The target, a bacterial addiction module toxin of the HicA family: MGRVGPLSSKEIELILTSKGFSLARQKGSHRVFRNNNGNIVVVPQSKSIPPGTIASIIRQSNLPRSLFESPQP

The starting binder, a nanobody (VHH): QVQLQESGGGSVQAGGSLRLSCVASGSTSDIFFMDWYRQAPGKQRELVAGIDTDGTAIYGDFVKGRFTISRDNAKNTVYLQMDSLKPEDTAVYYCAAKELDPDGYVKTYWGHGTQVTVSS

Backbone model:
């Protein structure tokens, strides 16, 4: 199993937007993304998101874990 | 608390049209998506269409231009215009409203559902 995290919220959001998610809402320190399949991902705003939270984001997104294994282009 | 009331369901022959309505009431200021989902017997619930507070719409791939979601802000109502209906569109259609709570979780309110039946 490749290593996931920590990643910044900015890095996570770039992955999400590159795969069809769009920012739909921001409330406080959280940003909400959605794709056309109805998957919703809530991203806490942080310079370092811990691996457990990244695992939850991967599940919400239904994206391959490998996209979150660093480094990203 | 948000309450959702669907209407407009019914039976129609293939090729026909129906217009579903969903009226939201209660504490609606934090709702950021108003969506339609459907669920046929033995199938998973799937997104049909969604609309955000800015009026930007998304559609499930199976819609293929046959359905149009719209909203009337003055009435807190979203509509689903369904044209060129097919028997495979037969399902219970649910209105959903989504808000972000202060802890960062998405809360979903569901309507009771309205049956759409399309006969061949």
């Amino acid at each position: 199993m490749g290593r996931v995290g920590p990643l910044s919220s900015k890095e996570i959001e770039l992955i999400l937007t590159s795969k069809g998610f769009s920012l739909a809402r921001q409330k406080g320190s959280h940003r909400v993304f959605r794709n056309n399949n109805g998957n919703i991902v809530v991203v806490p705003q942080s310079k370092s998101i811990p691996p457990g939270t990244i695992a939850s984001i991967i599940r919400q997104s239904n994206l391959p874990r490998s996209l979150f294994e660093s480094p990203q282009p | 608390q948000v309450q959702l009331q669907e209407s407009g369901g019914g039976s129609v022959q293939a090729g026909g049209s129906l217009r579903l309505s969903c009226v939201a009431s209660g504490s609606t200021s934090d709702i950021f998506f108003m969506d339609w989902y459907r669920q046929a017997p033995g199938k998973q619930r799937e997104l049909v269409a969604g609309i955000d507070t800015d009026g930007t719409a998304i559609y499930g791939d199976f819609v293929k231009g046959r359905f149009t979601i719209s909203r009337d802000n003055a009435k807190n109502t979203v509509y689903l215009q369904m044209d060129s209906l097919k028997p495979e569109d037969t399902a219970v259609y649910y209105c959903a409203a989504k808000e972000l709570d202060p802890d960062g979780y998405v809360k979903t309110y569901w309507g009771h559902g309205t049956q759409v039946t399309v006969s061949s």

The site lies on target strands carrying A24, R25, K27, H30, V32, R34, N35, G38, I40 and V42, plus loop residues N36 and N37. Numbering runs sequentially along each chain, with no antibody scheme. All structures and binding effects here are computed, not measured.

In the nanobody's CDR1, D30 forms salt bridges with target R25 and K27, and D35 with R34, while F32 and F33 lie against the strands. Framework L47 and CDR2's I58 meet the target's loop region. In CDR3, K98 rests on target I40, and L100 contacts K27, V32 and V42. Every mutation is in the nanobody, and each variant is compared with the working design, the best so far.

F32->I + F33->I + D35->T + Y59->F is predicted to bind more weakly. The original F32 covers target R25 and V32, and F33 covers A24, R34 and I40. Both rings go, along with the charge that pairs with target R34. The variant has no reliable pose, so no single loss can be blamed.

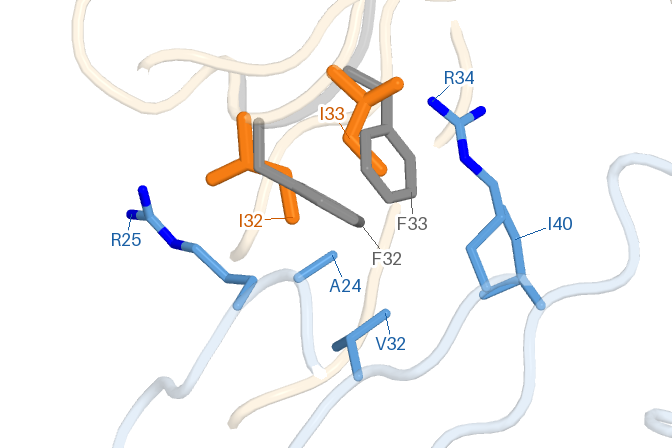
F32->I and F33->I, overlaid on the earlier pose near target A24, R25, V32, R34 and I40, with old side chains gray, new ones orange and target residues blue. Here and below, any dashes link polar atoms that lie close in one sampled model; the text goes by what most predictions agree on, which may be fewer bonds.

D35->P + G50->N is predicted to destabilize the complex. Proline cannot replace the salt bridge to target R34, and asparagine adds bulk where CDR2's glycine only grazes that arginine. Either could matter, but the binding geometry is uncertain.

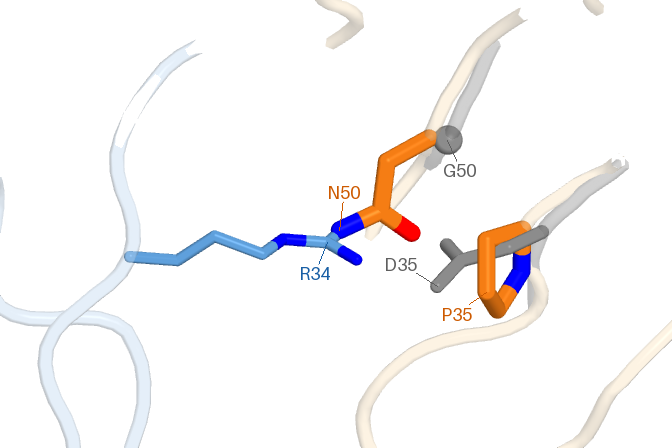
D35->P and G50->N beside target R34, superposed on the earlier pose.

With S29->Y + D30->L + Y59->R + G104->A, predicted binding is weaker. D30 gives up its charge opposite target R25 and K27, while the other three positions have only marginal contacts to begin with. The variant cannot be placed with confidence, leaving the cause open.

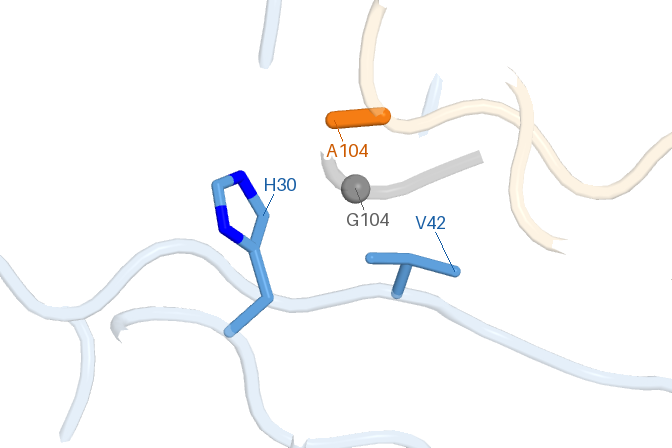
G104->A near target H30 and V42.

F32->Y + F33->S + K98->I + D103->T leaves predicted binding about the same. That is surprising, since serine offers little of the surface F33 lays on target A24, R34 and I40. Another mutation may compensate, perhaps isoleucine at 98 facing target I40, but no dependable pose supports this.

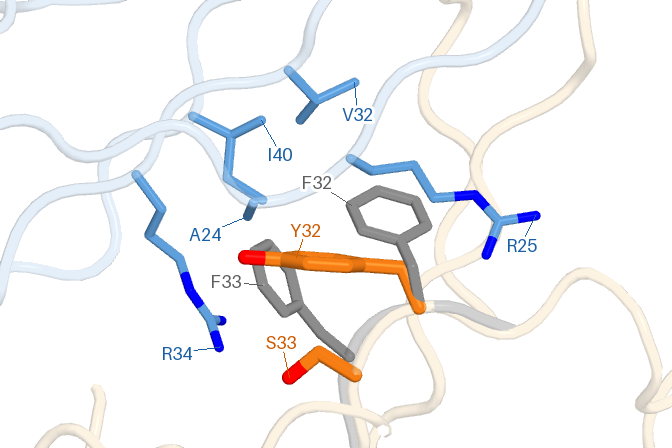
F32->Y and F33->S on the earlier pose, with target A24, R25, V32, R34 and I40.

S29->W + I58->W is also predicted to make little difference. S29 brushes target R25, and I58 lies against R34 and N36. Where the tryptophans settle is unclear, and their extra surface brings no evident benefit.

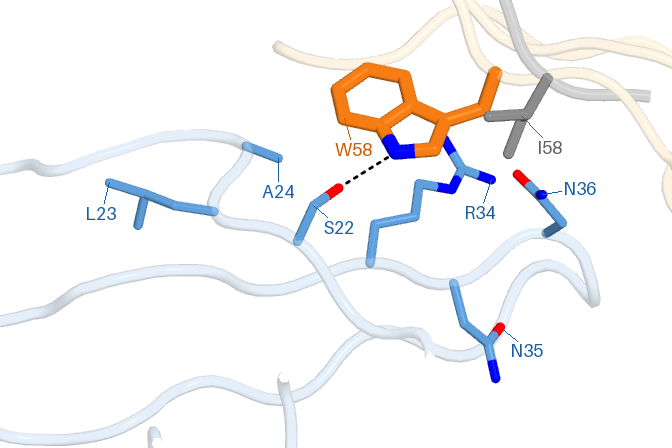
I58->W among target S22, L23, A24, R34, N35 and N36.

The combination F33->Q + D35->H + G104->L + V106->S is predicted to bind more weakly. It puts polar groups at 33 and 106, both near the hydrophobic target I40, and removes the acid facing R34. These are plausible costs, though the model gives no firm arrangement to check.

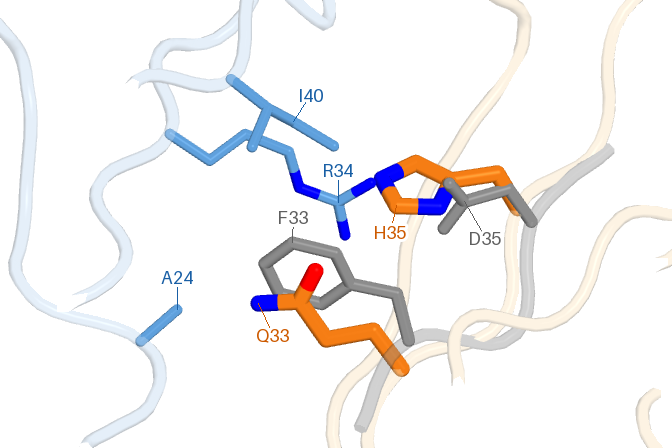
F33->Q and D35->H, overlaid on the earlier pose by target A24, R34 and I40.

D35->E + L100->Q is predicted to destabilize the complex. Glutamate keeps the charge but reaches farther, which may spoil the pairing with target R34. Glutamine could keep L100's backbone hydrogen bond to target K27, but is a poorer chemical match for V32 and V42. Neither idea can be tested on so uncertain a pose.

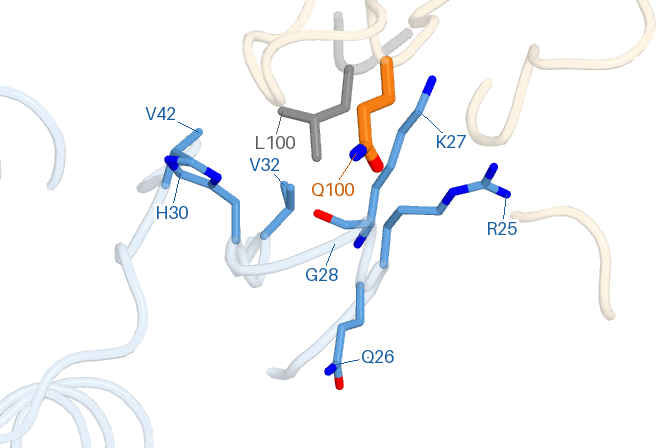
L100->Q on the earlier pose, with target R25, Q26, K27, G28, H30, V32 and V42.

Weaker binding is predicted for F32->M + F33->N + I58->A + K98->F. Four side chains that lie against the target change together, and those at 33 and 58, both neighbors of target R34, shrink. Lost packing may contribute, but the new contacts are unresolved.

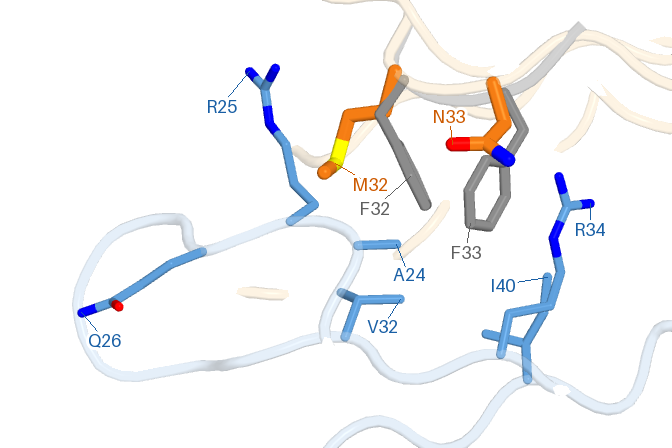
F32->M and F33->N, superposed on the earlier pose near target A24, R25, Q26, V32, R34 and I40.

D30->Y alone has essentially no predicted effect on binding. Tyrosine cannot form the salt bridges to target R25 and K27, so this acid seems dispensable here, although the variant's placement is doubtful.

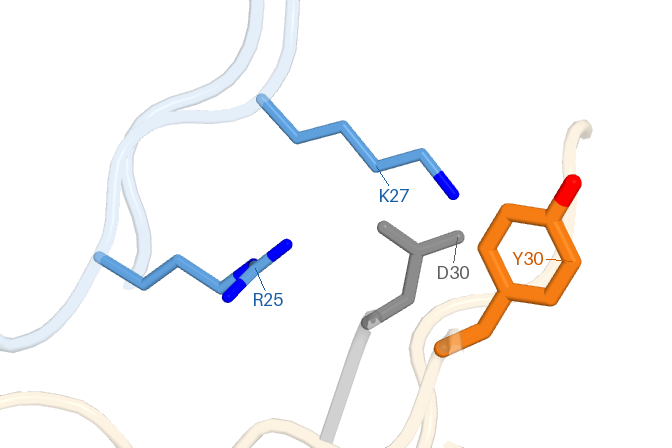
D30->Y beside target R25 and K27.

F33->L + D35->E is predicted to bind more weakly. Both swaps are conservative, yet they reshape two side chains that meet target R34. Fit may matter as well as chemical class, though no trustworthy pose emerges.

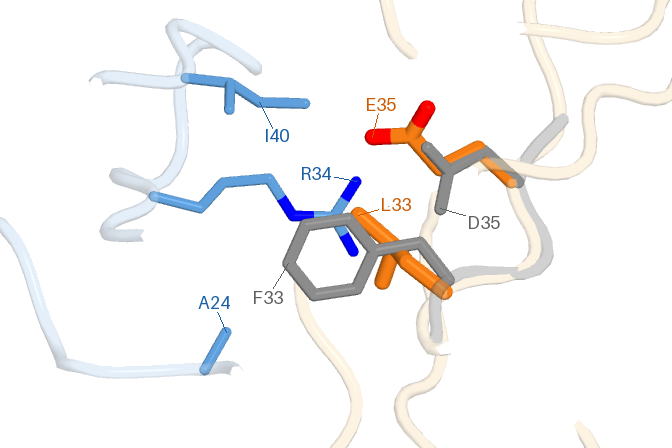
F33->L and D35->E on the earlier pose, facing target A24, R34 and I40.

S29->T + F33->Y is predicted to destabilize the complex. S29 hardly reaches target R25, so suspicion falls on the hydroxyl added to the ring covering A24, R34 and I40. The two mutations are not separated, and the contacts are too uncertain to decide.

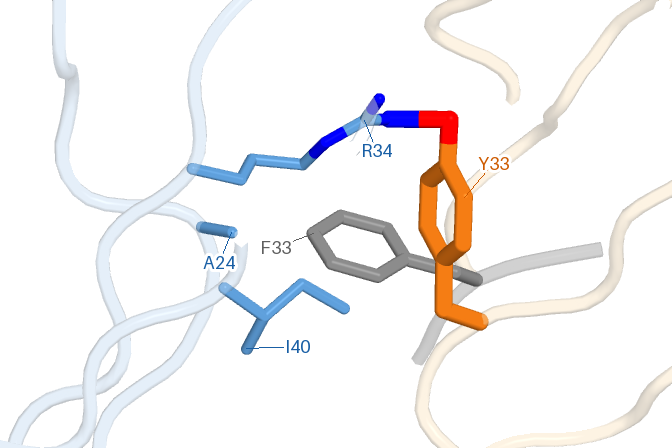
F33->Y with target A24, R34 and I40.

F32->I on its own is predicted to bind more tightly and becomes the working design. Isoleucine keeps the contacts with target R25 and V32, and the changes appear around it. Binder F33 now also reaches target V32, and CDR2's T53 hydrogen bonds to R25. The compact, branched side chain may let its neighbors settle closer, although binder K98 now sits near the like-charged target R34. This same mutation was part of the first variant, where its companions apparently masked the benefit.

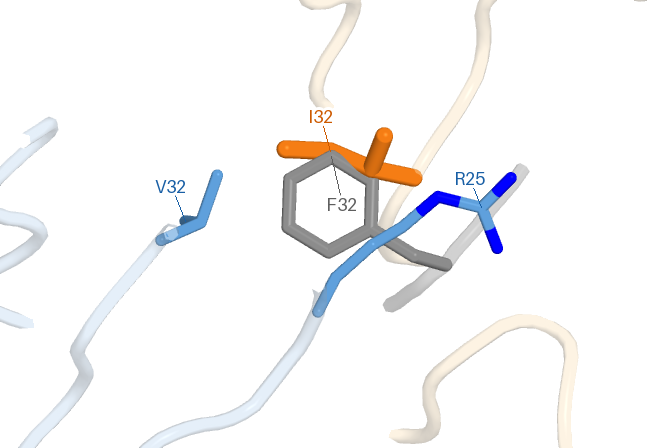
F32->I against target R25 and V32.

K98->H + D101->S + P102->D + D103->A is predicted to stabilize the complex, and all four are carried forward. Histidine, usually neutral, keeps the packing on target I40 without lysine's positive charge next to R34. D102 lightly touches target K27 as well as H30, A103 still skims H30, and position 101 has no lasting contact before or after. Relief of repulsion is a reasonable explanation, but the gain belongs to the group.

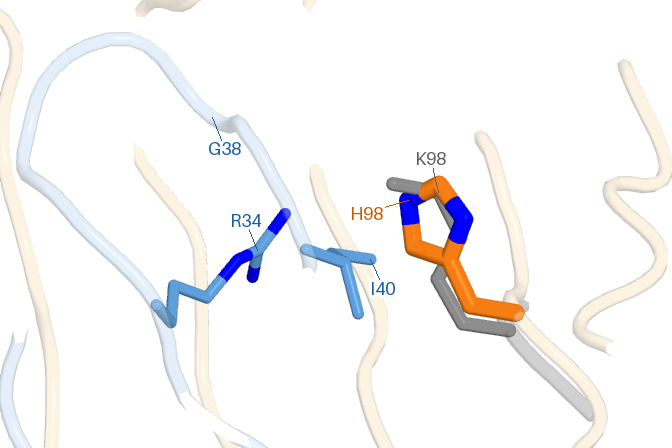
K98->H near target R34, G38 and I40.

I32->E + D35->E + L100->W + D102->S is predicted to bind far more weakly. It places a charge where isoleucine meets target V32, lengthens the acid paired with R34, and puts a bulky ring where leucine fits against K27 and V42. The acid near target K27 goes too. With no convincing pose, these possible costs cannot be ranked.

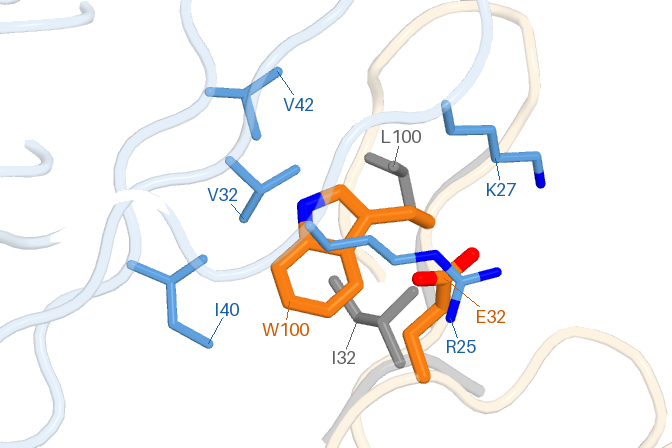
I32->E and L100->W, overlaid on the earlier pose with target R25, K27, V32, I40 and V42.

D35->N + Y59->D is predicted to destabilize the complex severely. Asparagine is nearly aspartate's shape but uncharged, and the salt bridge to target R34 dwindles to a glancing contact. In CDR2, D59 gains a backbone hydrogen bond to target N36, which tyrosine only brushed. The lost ion pair is the likelier cause, though removing the tyrosine may contribute.

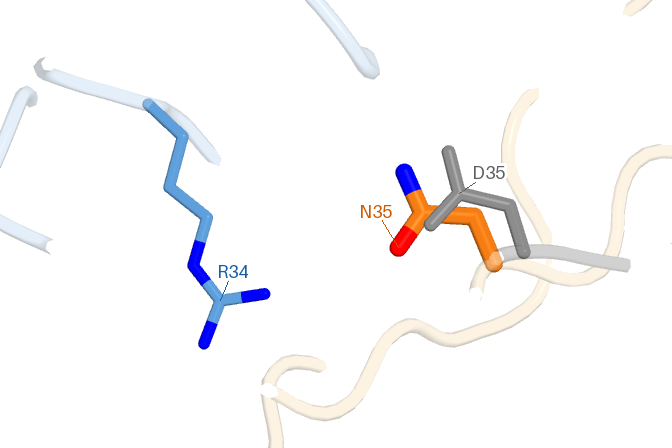
D35->N opposite target R34.

V106->I leaves the predicted stability of the complex nearly unchanged and is not kept. The larger CDR3 side chain turns a faint touch on target I40 and V42 into real packing, so added contact does not guarantee a gain.

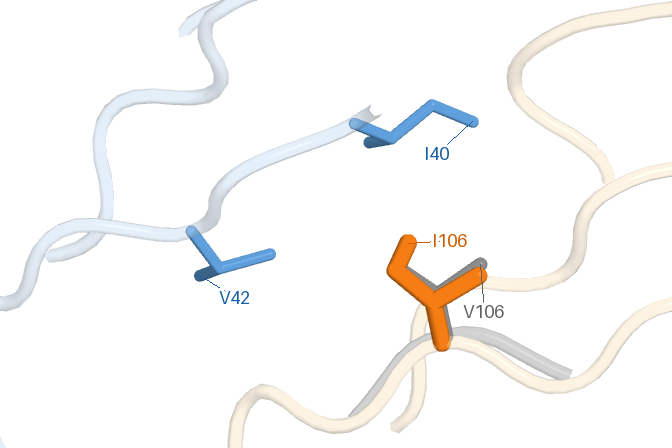
V106->I against target I40 and V42.

Y105->I + V106->L is predicted to bind more tightly, and both mutations join the working design. Leucine packs against target I40, which valine scarcely reached, while position 105 makes no persistent target contact as either residue. Since isoleucine at 106 also added packing without benefit, contacts alone do not explain the result. Leucine's shape or an effect of 105 on the CDR3 loop could be responsible.

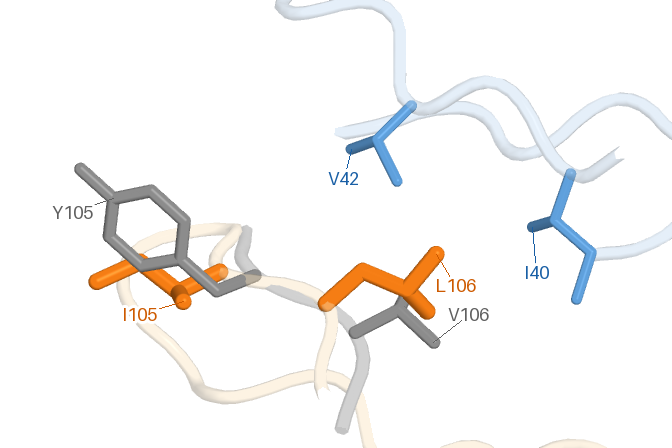
Y105->I and V106->L, with target I40 and V42.

The best design overall: QVQLQESGGGSVQAGGSLRLSCVASGSTSDIIFMDWYRQAPGKQRELVAGIDTDGTAIYGDFVKGRFTISRDNAKNTVYLQMDSLKPEDTAVYYCAAHELSDAGILKTYWGHGTQVTVSS

It carries F32->I + K98->H + D101->S + P102->D + D103->A + Y105->I + V106->L and is predicted to bind far more tightly than the start, with a confidently modelled interface.

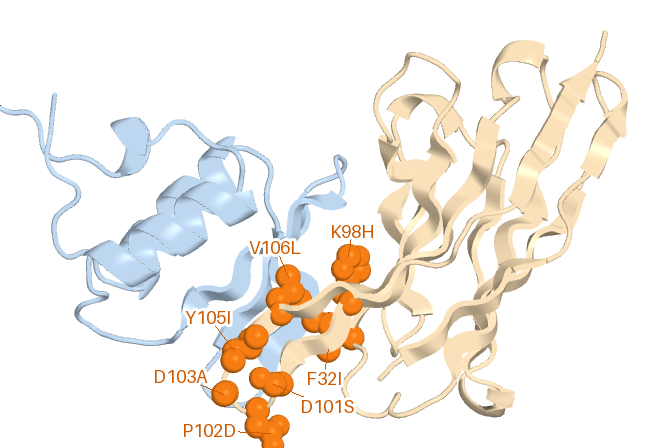
The final complex, with the target pale blue, the binder pale orange and side chains that differ from the start as orange spheres.

The predictions favor a binder that covers this target's hydrophobic strand residues and offers acids to the basic ones around them. In the final model, binder D35 pairs with target R34, D54 with R25, and D30 and D102 with K27. Aspartate at 35 looks the most important to keep, since every variant replacing it is predicted to bind more weakly, though it is never changed alone. D30 appears more forgiving.

For packing, the predictions favor isoleucine at binder 32 against target R25 and V32, the only gain traced to a single mutation. They also support keeping F33 over target A24, V32, R34 and I40, despite one neutral variant with serine there, and L100 against K27 and V42. Binder H98 and L106 cover target I40, while framework Y37 and L47 meet the target around G38. The things to avoid, by inference, are a positive charge beside target R34, a lengthened or neutralized acid at binder 35, and polar or oversized replacements at 100.